Substitutions in a helical minibinder against an Algiphilus antitoxin domain

Target sequence: MRTQYDVKLIAAILGLHHGREGYSKIWLSERMRQGLPGVSLVRVHQNVLGGNKEHLRPVASRSTLIRARRGSGPLSPSTSEKVVRLAQVWIQAQGVYKDDSKARRFLAEPHMMLRGLPPLTVAVTNRAGLEAVEQLIGRLRFGSAP

Starting binder sequence: DTFMERQLRLIKLNIELYSEKEAARKAAEEAGDEEAAEEAKEEMESIRDFLKEDRSALLEYLKSQ

Backbone model:
């Protein structure tokens, strides 16, 4: 996550409002530390994962999703970090793939360069995993001729 | 991609997903699967809320230009 524009895109995907502070990394960091609202989990499940419950497993349990839909919150800081990482890798995948179905398939399907793990699983696990998936996406950008 | 282009892409995604969940709700009702039907209805309600929020965010962005 390198720019205020990236933070703005992440916030839009997660349904977050900045108030008067504007979109910044520090603002997002505080929201994650406080715990994101449950709606953020519902949004990534629907918009990024297409409502697929199996793909949600690396991010949150089904019971956590059910509670989030009922307005229970906030998410734990750990779950909030995974949600942000998923949103971050999603906006980058959208930058490579014009078709959201292809972007979703890329994130969901096992990848040889990731030891047979899906990019979404690798990206949400920790920062090193996210960086590995971002590097992979960068390689695809060079190989994706228009 | 501009923020407007990304927002329109998100709105389109949600419109398509709403249609998918509506079909799933109808199929579940026809099969007598009440749990699946109720889940699809909840998902449809969430998608409607997301569409309202995303339209508002796009309008706010456009007013700031």
């Amino acid at each position: 996550m390198r720019t205020q524009y990236d933070v703005k895109l992440i916030a839009a995907i997660l349904g977050l409002h900045h108030g008067r502070e504007g979109y910044s990394k520090i603002w997002l960091s505080e929201r994650m530390r406080q715990g994101l609202p449950g709606v953020s989990l519902v949004r990534v499940h629907q918009n990024v994962l297409g409502g697929n419950k199996e793909h949600l497993r690396p991010v949150a349990s089904r019971s956590t999703l059910i509670r989030a839909r009922r307005g229970s919150g906030p998410l734990s800081p750990s779950t909030s970090e995974k949600v942000v990482r998923l949103a971050q890798v999603w906006i980058q995948a959208q930058g490579v793939y014009k078709d959201d179905s292809k972007a979703r398939r890329f994130l969901a399907e096992p990848h040889m360069m990731l030891r047979g793990l899906p990019p979404l699983t690798v990206a949400v696990t920790n920062r090193a995993g996210l960086e590995a998936v971002e590097q992979l996406i960068g390689r695809l950008r060079f190989g994706s001729a228009p | 991609d501009t923020f407007m282009e990304r927002q329109l892409r998100l709105i389109k995604l949600n419109i398509e997903l709403y249609s998918e969940k509506e079909a799933a709700r109808k199929a579940a009702e026809e099969a007598g699967d009440e749990e699946a039907a109720e889940e699809a209805k909840e998902e449809m309600e969430s998608i409607r809320d997301f569409l309202k929020e995303d339209r508002s965010a796009l309008l706010e962005y456009l007013k700031s230009q």

The target was an antitoxin Xre/MbcA/ParS toxin-binding domain-containing protein from Algiphilus sp., and the binder had 65 residues. Its helix 1 ran past the target's L9, A12, N47, Q94 and D100. Its helix 2 set F50 against the target's V39, V42, R43 and Q46, and paired acidic side chains with the target's R43, K53, R62 and R69. Every structure and binding effect described here was computed, and none was measured. Each round was built on and compared with the working design, the best one up to that point.

Round 1 tried F50->Y, a large predicted loss. The phenylalanine on helix 2 had rested on the target's V39, V42, R43 and Q46, and with tyrosine no reliable pose emerged. The added hydroxyl may have lacked room or a polar partner beside the valines.

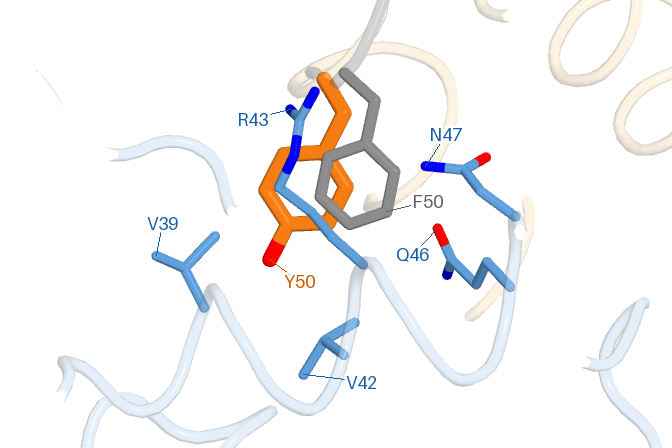
F50->Y beside the target's V39, V42, R43, Q46 and N47, with the old side chain gray, the new one orange and target residues blue. Each close-up shows one of several predicted models, with close polar atoms joined by dashes; the text goes by what most predictions agree on, which may be fewer bonds.

In round 2, L10->D was predicted to bind far more weakly. The helix 1 leucine had lain against the target's N47, whereas the aspartate variant could not be placed with confidence. Burying a charge where a nonpolar side chain had fitted was the likely cost.

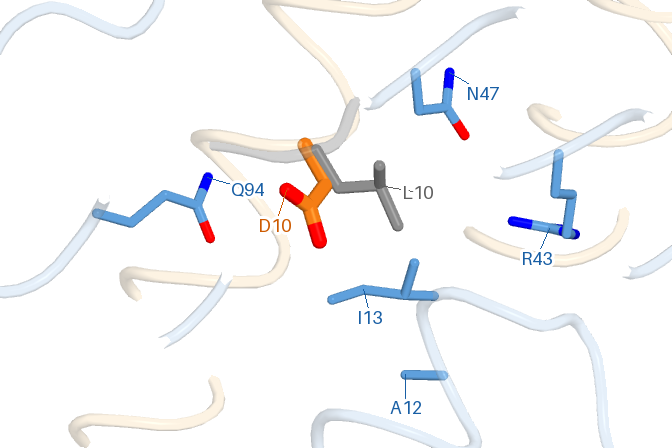
L10->D, laid onto the earlier pose, with the target's A12, I13, R43, N47 and Q94.

Round 3, L13->F, gave a better predicted binder and became the working design. Leucine on helix 1 had touched the target's D100, while phenylalanine reached its G50 and R104. A flat ring can cover a glycine and lie along an arginine, which may explain the gain. The binder's N14 also acquired a hydrogen bond to the target's Q46.

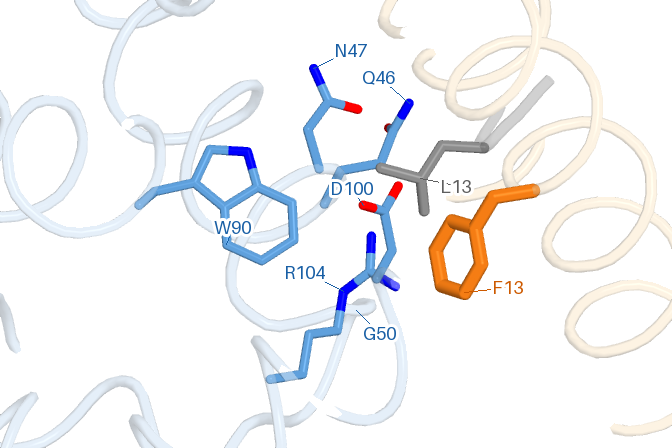
L13->F with the target's Q46, N47, G50, W90, D100 and R104.

E42->F, in round 4, was predicted to be very harmful. The helix 2 glutamate had formed a salt bridge with the target's R70, and the ring lay against its R69 instead. Packing apparently did not make up for the charge pairing, and the binder's N14 also lost its hold on the target's Q46.

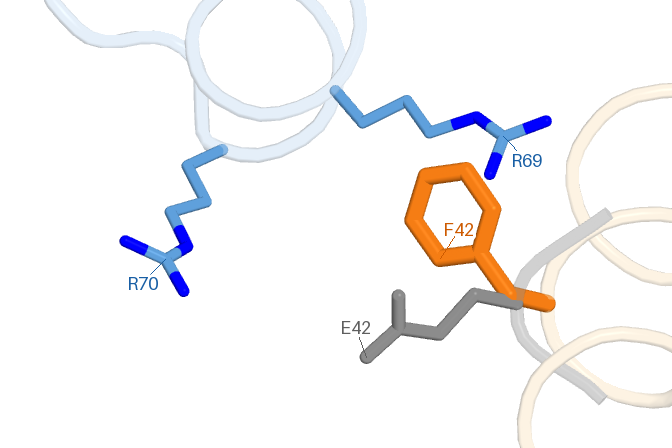
E42->F with the target's R69 and R70.

Round 5 combined D1->M/F3->Y and produced a much poorer predicted binder. At the binder's N-terminus, methionine settled on the target's Q94, which aspartate had only grazed. Tyrosine gave up the phenylalanine's contact with the target's A12 and found no lasting replacement. Either change could have been responsible.

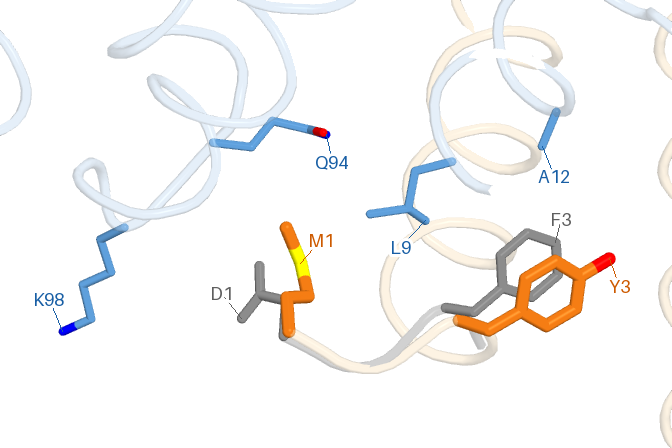
D1->M/F3->Y with the target's L9, A12, Q94 and K98.

Round 6 tested F3->Y/S19->A, a predicted loss. Tyrosine only brushed the target's L9 and A12, where phenylalanine had packed on A12. Binder position 19, on helix 1, had no consistent target contact as serine or alanine. Looser packing at position 3 was a possible cause, but the effects were not separated.

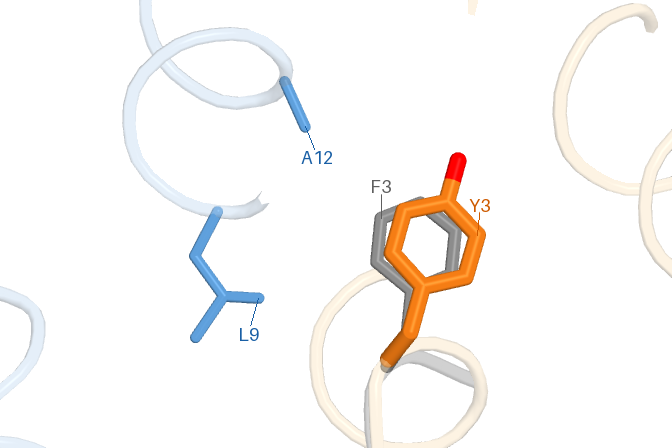
F3->Y with the target's L9 and A12.

With F3->L/S46->A in round 7, the binder was predicted to bind much more weakly. Leucine contacted the target's L9 in place of A12. On helix 2, alanine kept little of the serine's contact with the target's R69, and the binder's E42 stopped packing on the target's R70. Both helices changed, so the loss could not be assigned to one.

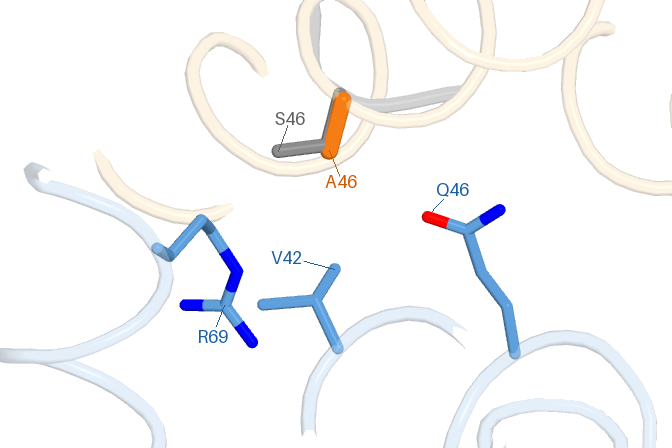
S46->A with the target's V42, Q46 and R69.

Round 8 brought F3->Y/L17->S, a large predicted gain, and both substitutions entered the working design. Tyrosine merely skimmed the target's Y5, L9 and A12. Farther along helix 1, serine hydrogen-bonded to the target's Q46, where leucine had only packed. A small hydroxyl suits a glutamine amide, and the tyrosine had appeared in two losing pairs, so serine seemed the likelier contributor, although it was never tested alone.

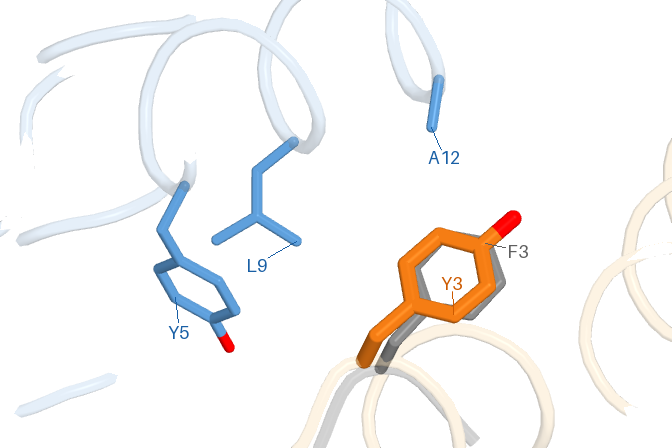
F3->Y with the target's Y5, L9 and A12.

In round 9, Y3->W/F13->R was predicted to be strongly harmful. Tryptophan made firmer contact with the target's L9. Arginine, however, gave up the ring's packing on the target's G50 and R104 and put a positive charge near that same R104. Repulsion was a plausible cause, though the tryptophan may have contributed.

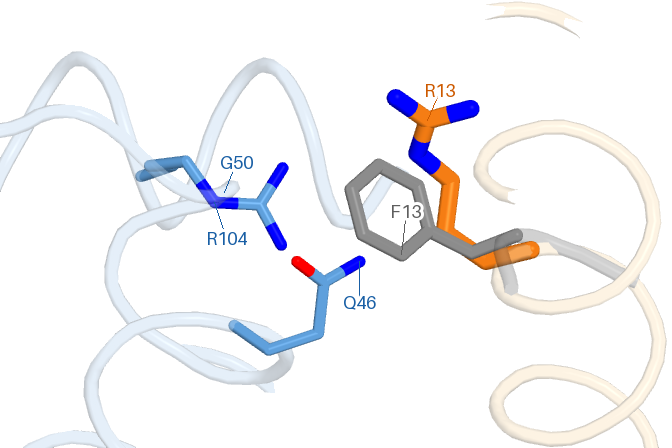
F13->R with the target's Q46, G50 and R104.

R6->E/F13->N made round 10 a far poorer predicted binder. The helix 1 arginine had hydrogen-bonded to the target's Q94 and I91 backbone, while glutamate lay against its nonpolar L9 and I13, an awkward setting for a charge. Asparagine traded the ring's packing for a hydrogen bond to the target's D100. The pose shifted and the binder's R9 lost its salt bridge to that aspartate, leaving no single cause.

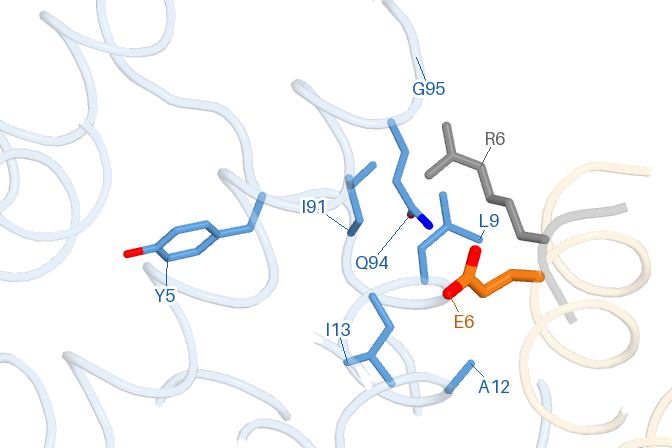
R6->E with the target's Y5, L9, A12, I13, I91, Q94 and G95.

Round 11, R9->E/E42->F, was a large predicted loss. On helix 1, a salt bridge to the target's D100 became a meeting of like charges. On helix 2, phenylalanine packed on the target's R69 and R70 but could not replace the salt bridge to R70. Since E42->F had already fared badly alone, the cost of the charge reversal remained uncertain.

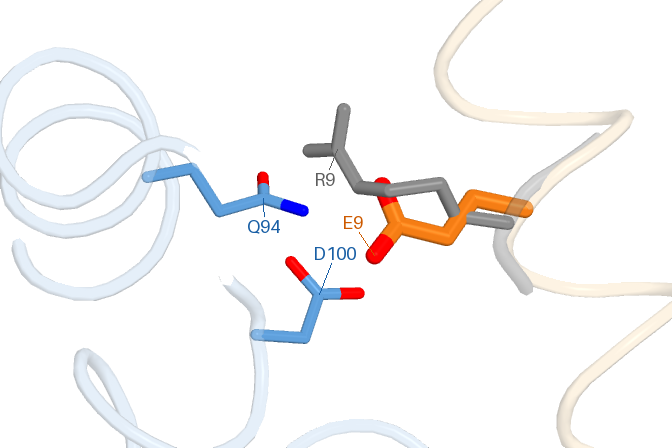
R9->E with the target's Q94 and D100.

The substitution in round 12, E43->Y, was predicted to be harmful. The helix 2 glutamate had made salt bridges to the target's K53 and R69. Tyrosine packed on the target's H45 and R69 and hydrogen-bonded to the latter, but these neutral contacts seemed to be worth less than a negative charge on this basic patch.

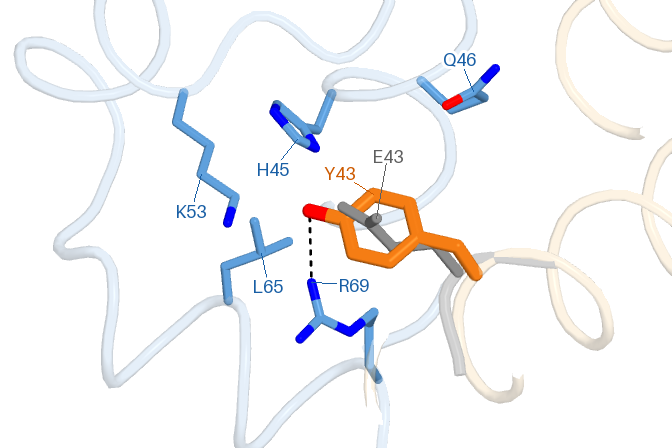
E43->Y with the target's H45, Q46, K53, L65 and R69.

Round 13 made F50->N, which was predicted to bind far more weakly. Asparagine lost the target's V39 and V42 and made only glancing contact with its R43, Q46 and N47. The binder's E53 also lost its salt bridge to the target's R43. A short polar side chain probably left the ring's nonpolar seat unfilled.

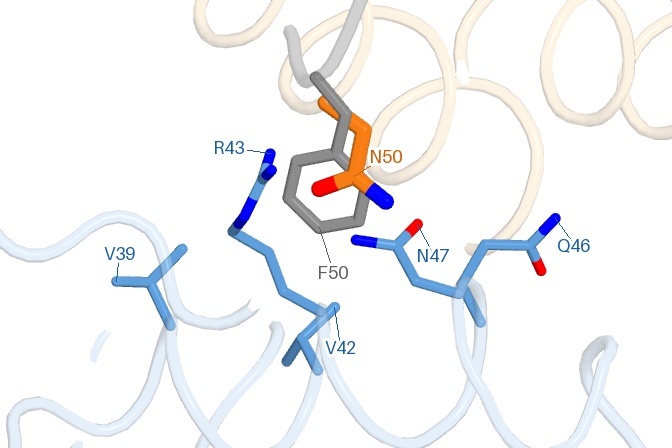
F50->N with the target's V39, V42, R43, Q46 and N47.

In round 14, R9->H/E42->Y yielded a poorer predicted binder. Histidine, shorter than arginine and mostly neutral, scarcely reached the target's D100, and tyrosine lay on its R69 and R70. Each substitution removed a salt bridge. The loss was milder than in round 11, perhaps partly because no like charge faced the aspartate.

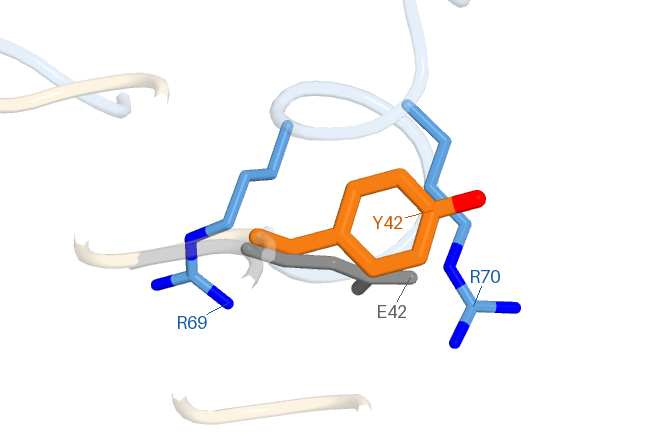
E42->Y with the target's R69 and R70.

Round 15 tried F50->L, a predicted loss. Leucine kept contact with the target's V42, R43 and Q46 but fell short of V39, and on the other helix the binder's R6 lost its hydrogen bonds. Leucine cost less than tyrosine or asparagine had, suggesting that this spot preferred a wholly nonpolar side chain of phenylalanine's reach.

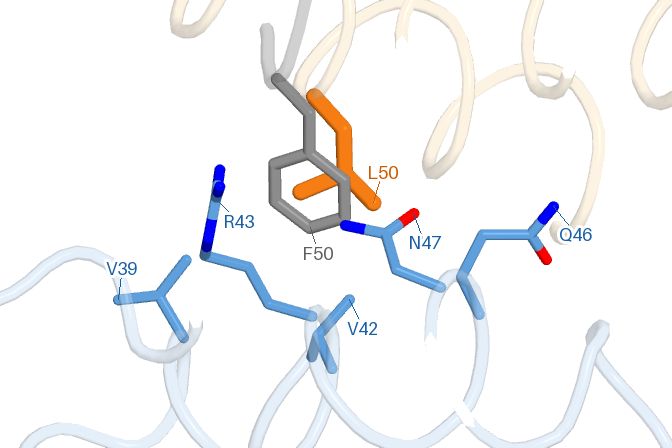
F50->L with the target's V39, V42, R43, Q46 and N47.

F13->L, restoring the starting residue in round 16, was predicted to be harmful. Leucine touched the target's N47 and D100 in place of G50 and R104, and the hydrogen bond from the binder's N14 to the target's Q46 disappeared. This mirrored round 3 and supported the ring's value in a changed background.

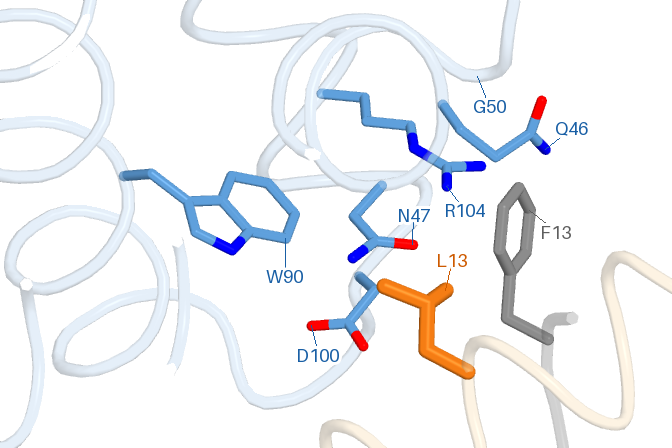
F13->L with the target's Q46, N47, G50, W90, D100 and R104.

In round 17, R6->L was predicted to bind more tightly and joined the working design. The arginine's hydrogen bonds to the target's Q94 and I91 backbone gave way to packing on its L9 and I13. Glutamate had reached the same pair in round 10, but leucine matched their nonpolar character, which probably outweighed the lost bonds. The binder's T2 and Y3 also gained contact with the target's L9 and K8, respectively.

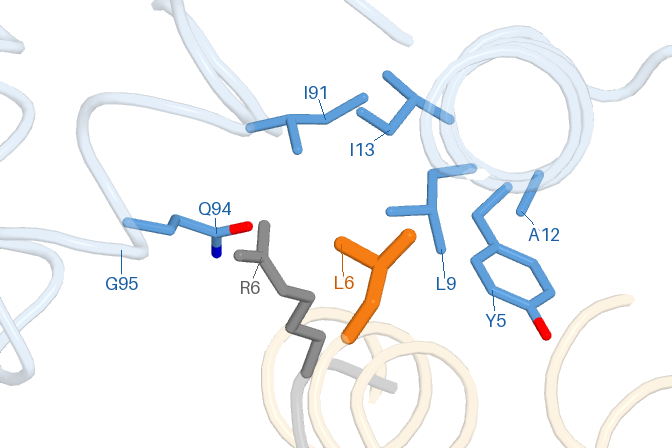
R6->L with the target's Y5, L9, A12, I13, I91, Q94 and G95.

Round 18 paired N14->Q/D54->R and was a large predicted loss. Asparagine on helix 1 had hydrogen-bonded to the target's Q46 and N47, and aspartate on helix 2 had formed a salt bridge with its R43. The binder adopted a different pose, with glutamine at the target's A12 and R43, and arginine paired with its D100 but close to R104. The longer amide, the reversed charge or both may have unseated it.

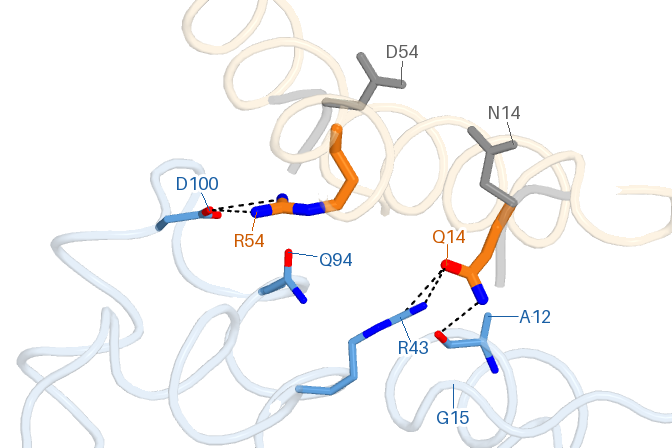
N14->Q/D54->R, with the old binder laid onto the new pose, beside the target's A12, G15, R43, Q94 and D100.

I47->V, in round 19, was predicted to be harmless but brought no gain, so isoleucine stayed. Both side chains packed on the target's Q46 from helix 2, suggesting that the extra carbon mattered little.

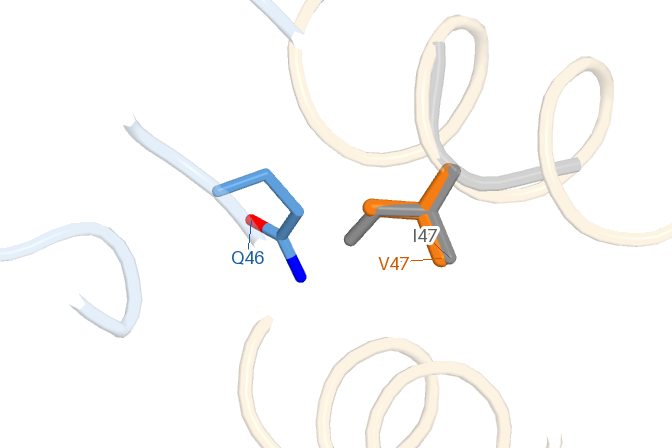
I47->V with the target's Q46.

The best design overall was that of round 17, carrying F3->Y/R6->L/L13->F/L17->S. It was a far better predicted binder than the start, with a confidently modelled interface.

Final binder sequence: DTYMELQLRLIKFNIESYSEKEAARKAAEEAGDEEAAEEAKEEMESIRDFLKEDRSALLEYLKSQ

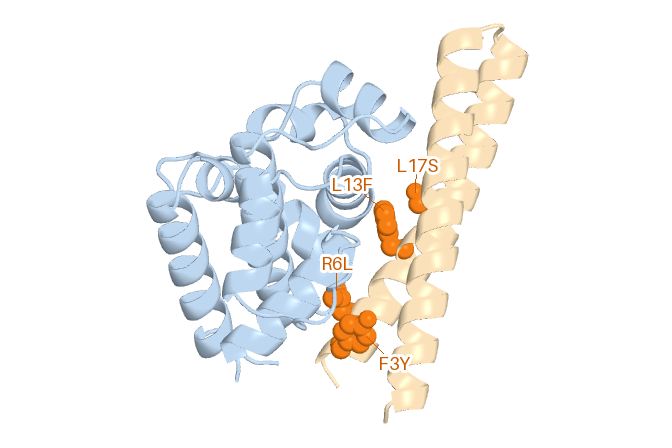
The whole final complex, with the target pale blue, the binder pale orange and side chains that differ from the start as orange spheres.

The predictions favored well-fitted nonpolar side chains at binder positions 50, 13, 10 and 6: phenylalanine on the target's V39, V42, R43 and Q46, another phenylalanine over its G50 and R104, leucine against its N47, and leucine on its L9 and I13. The target's Q46 and N47 also took hydrogen bonds, with the binder's N14 serving both and S17 serving Q46, though neither position was changed alone. Binder position 47 accepted isoleucine or valine, while the best choice at position 3 remained unsettled.

Around this core, the predictions favored opposite charges. The clearest cases were the binder's E42 facing the target's R70 and E43 facing its K53 and R69. Support for binder R9 at the target's D100 and binder D54 at its R43 came only from paired substitutions. They disfavored aromatic replacements for those two glutamates, a polar or smaller residue at binder position 50, aspartate at position 10 and, less certainly, like charges beside the target's D100 or R104.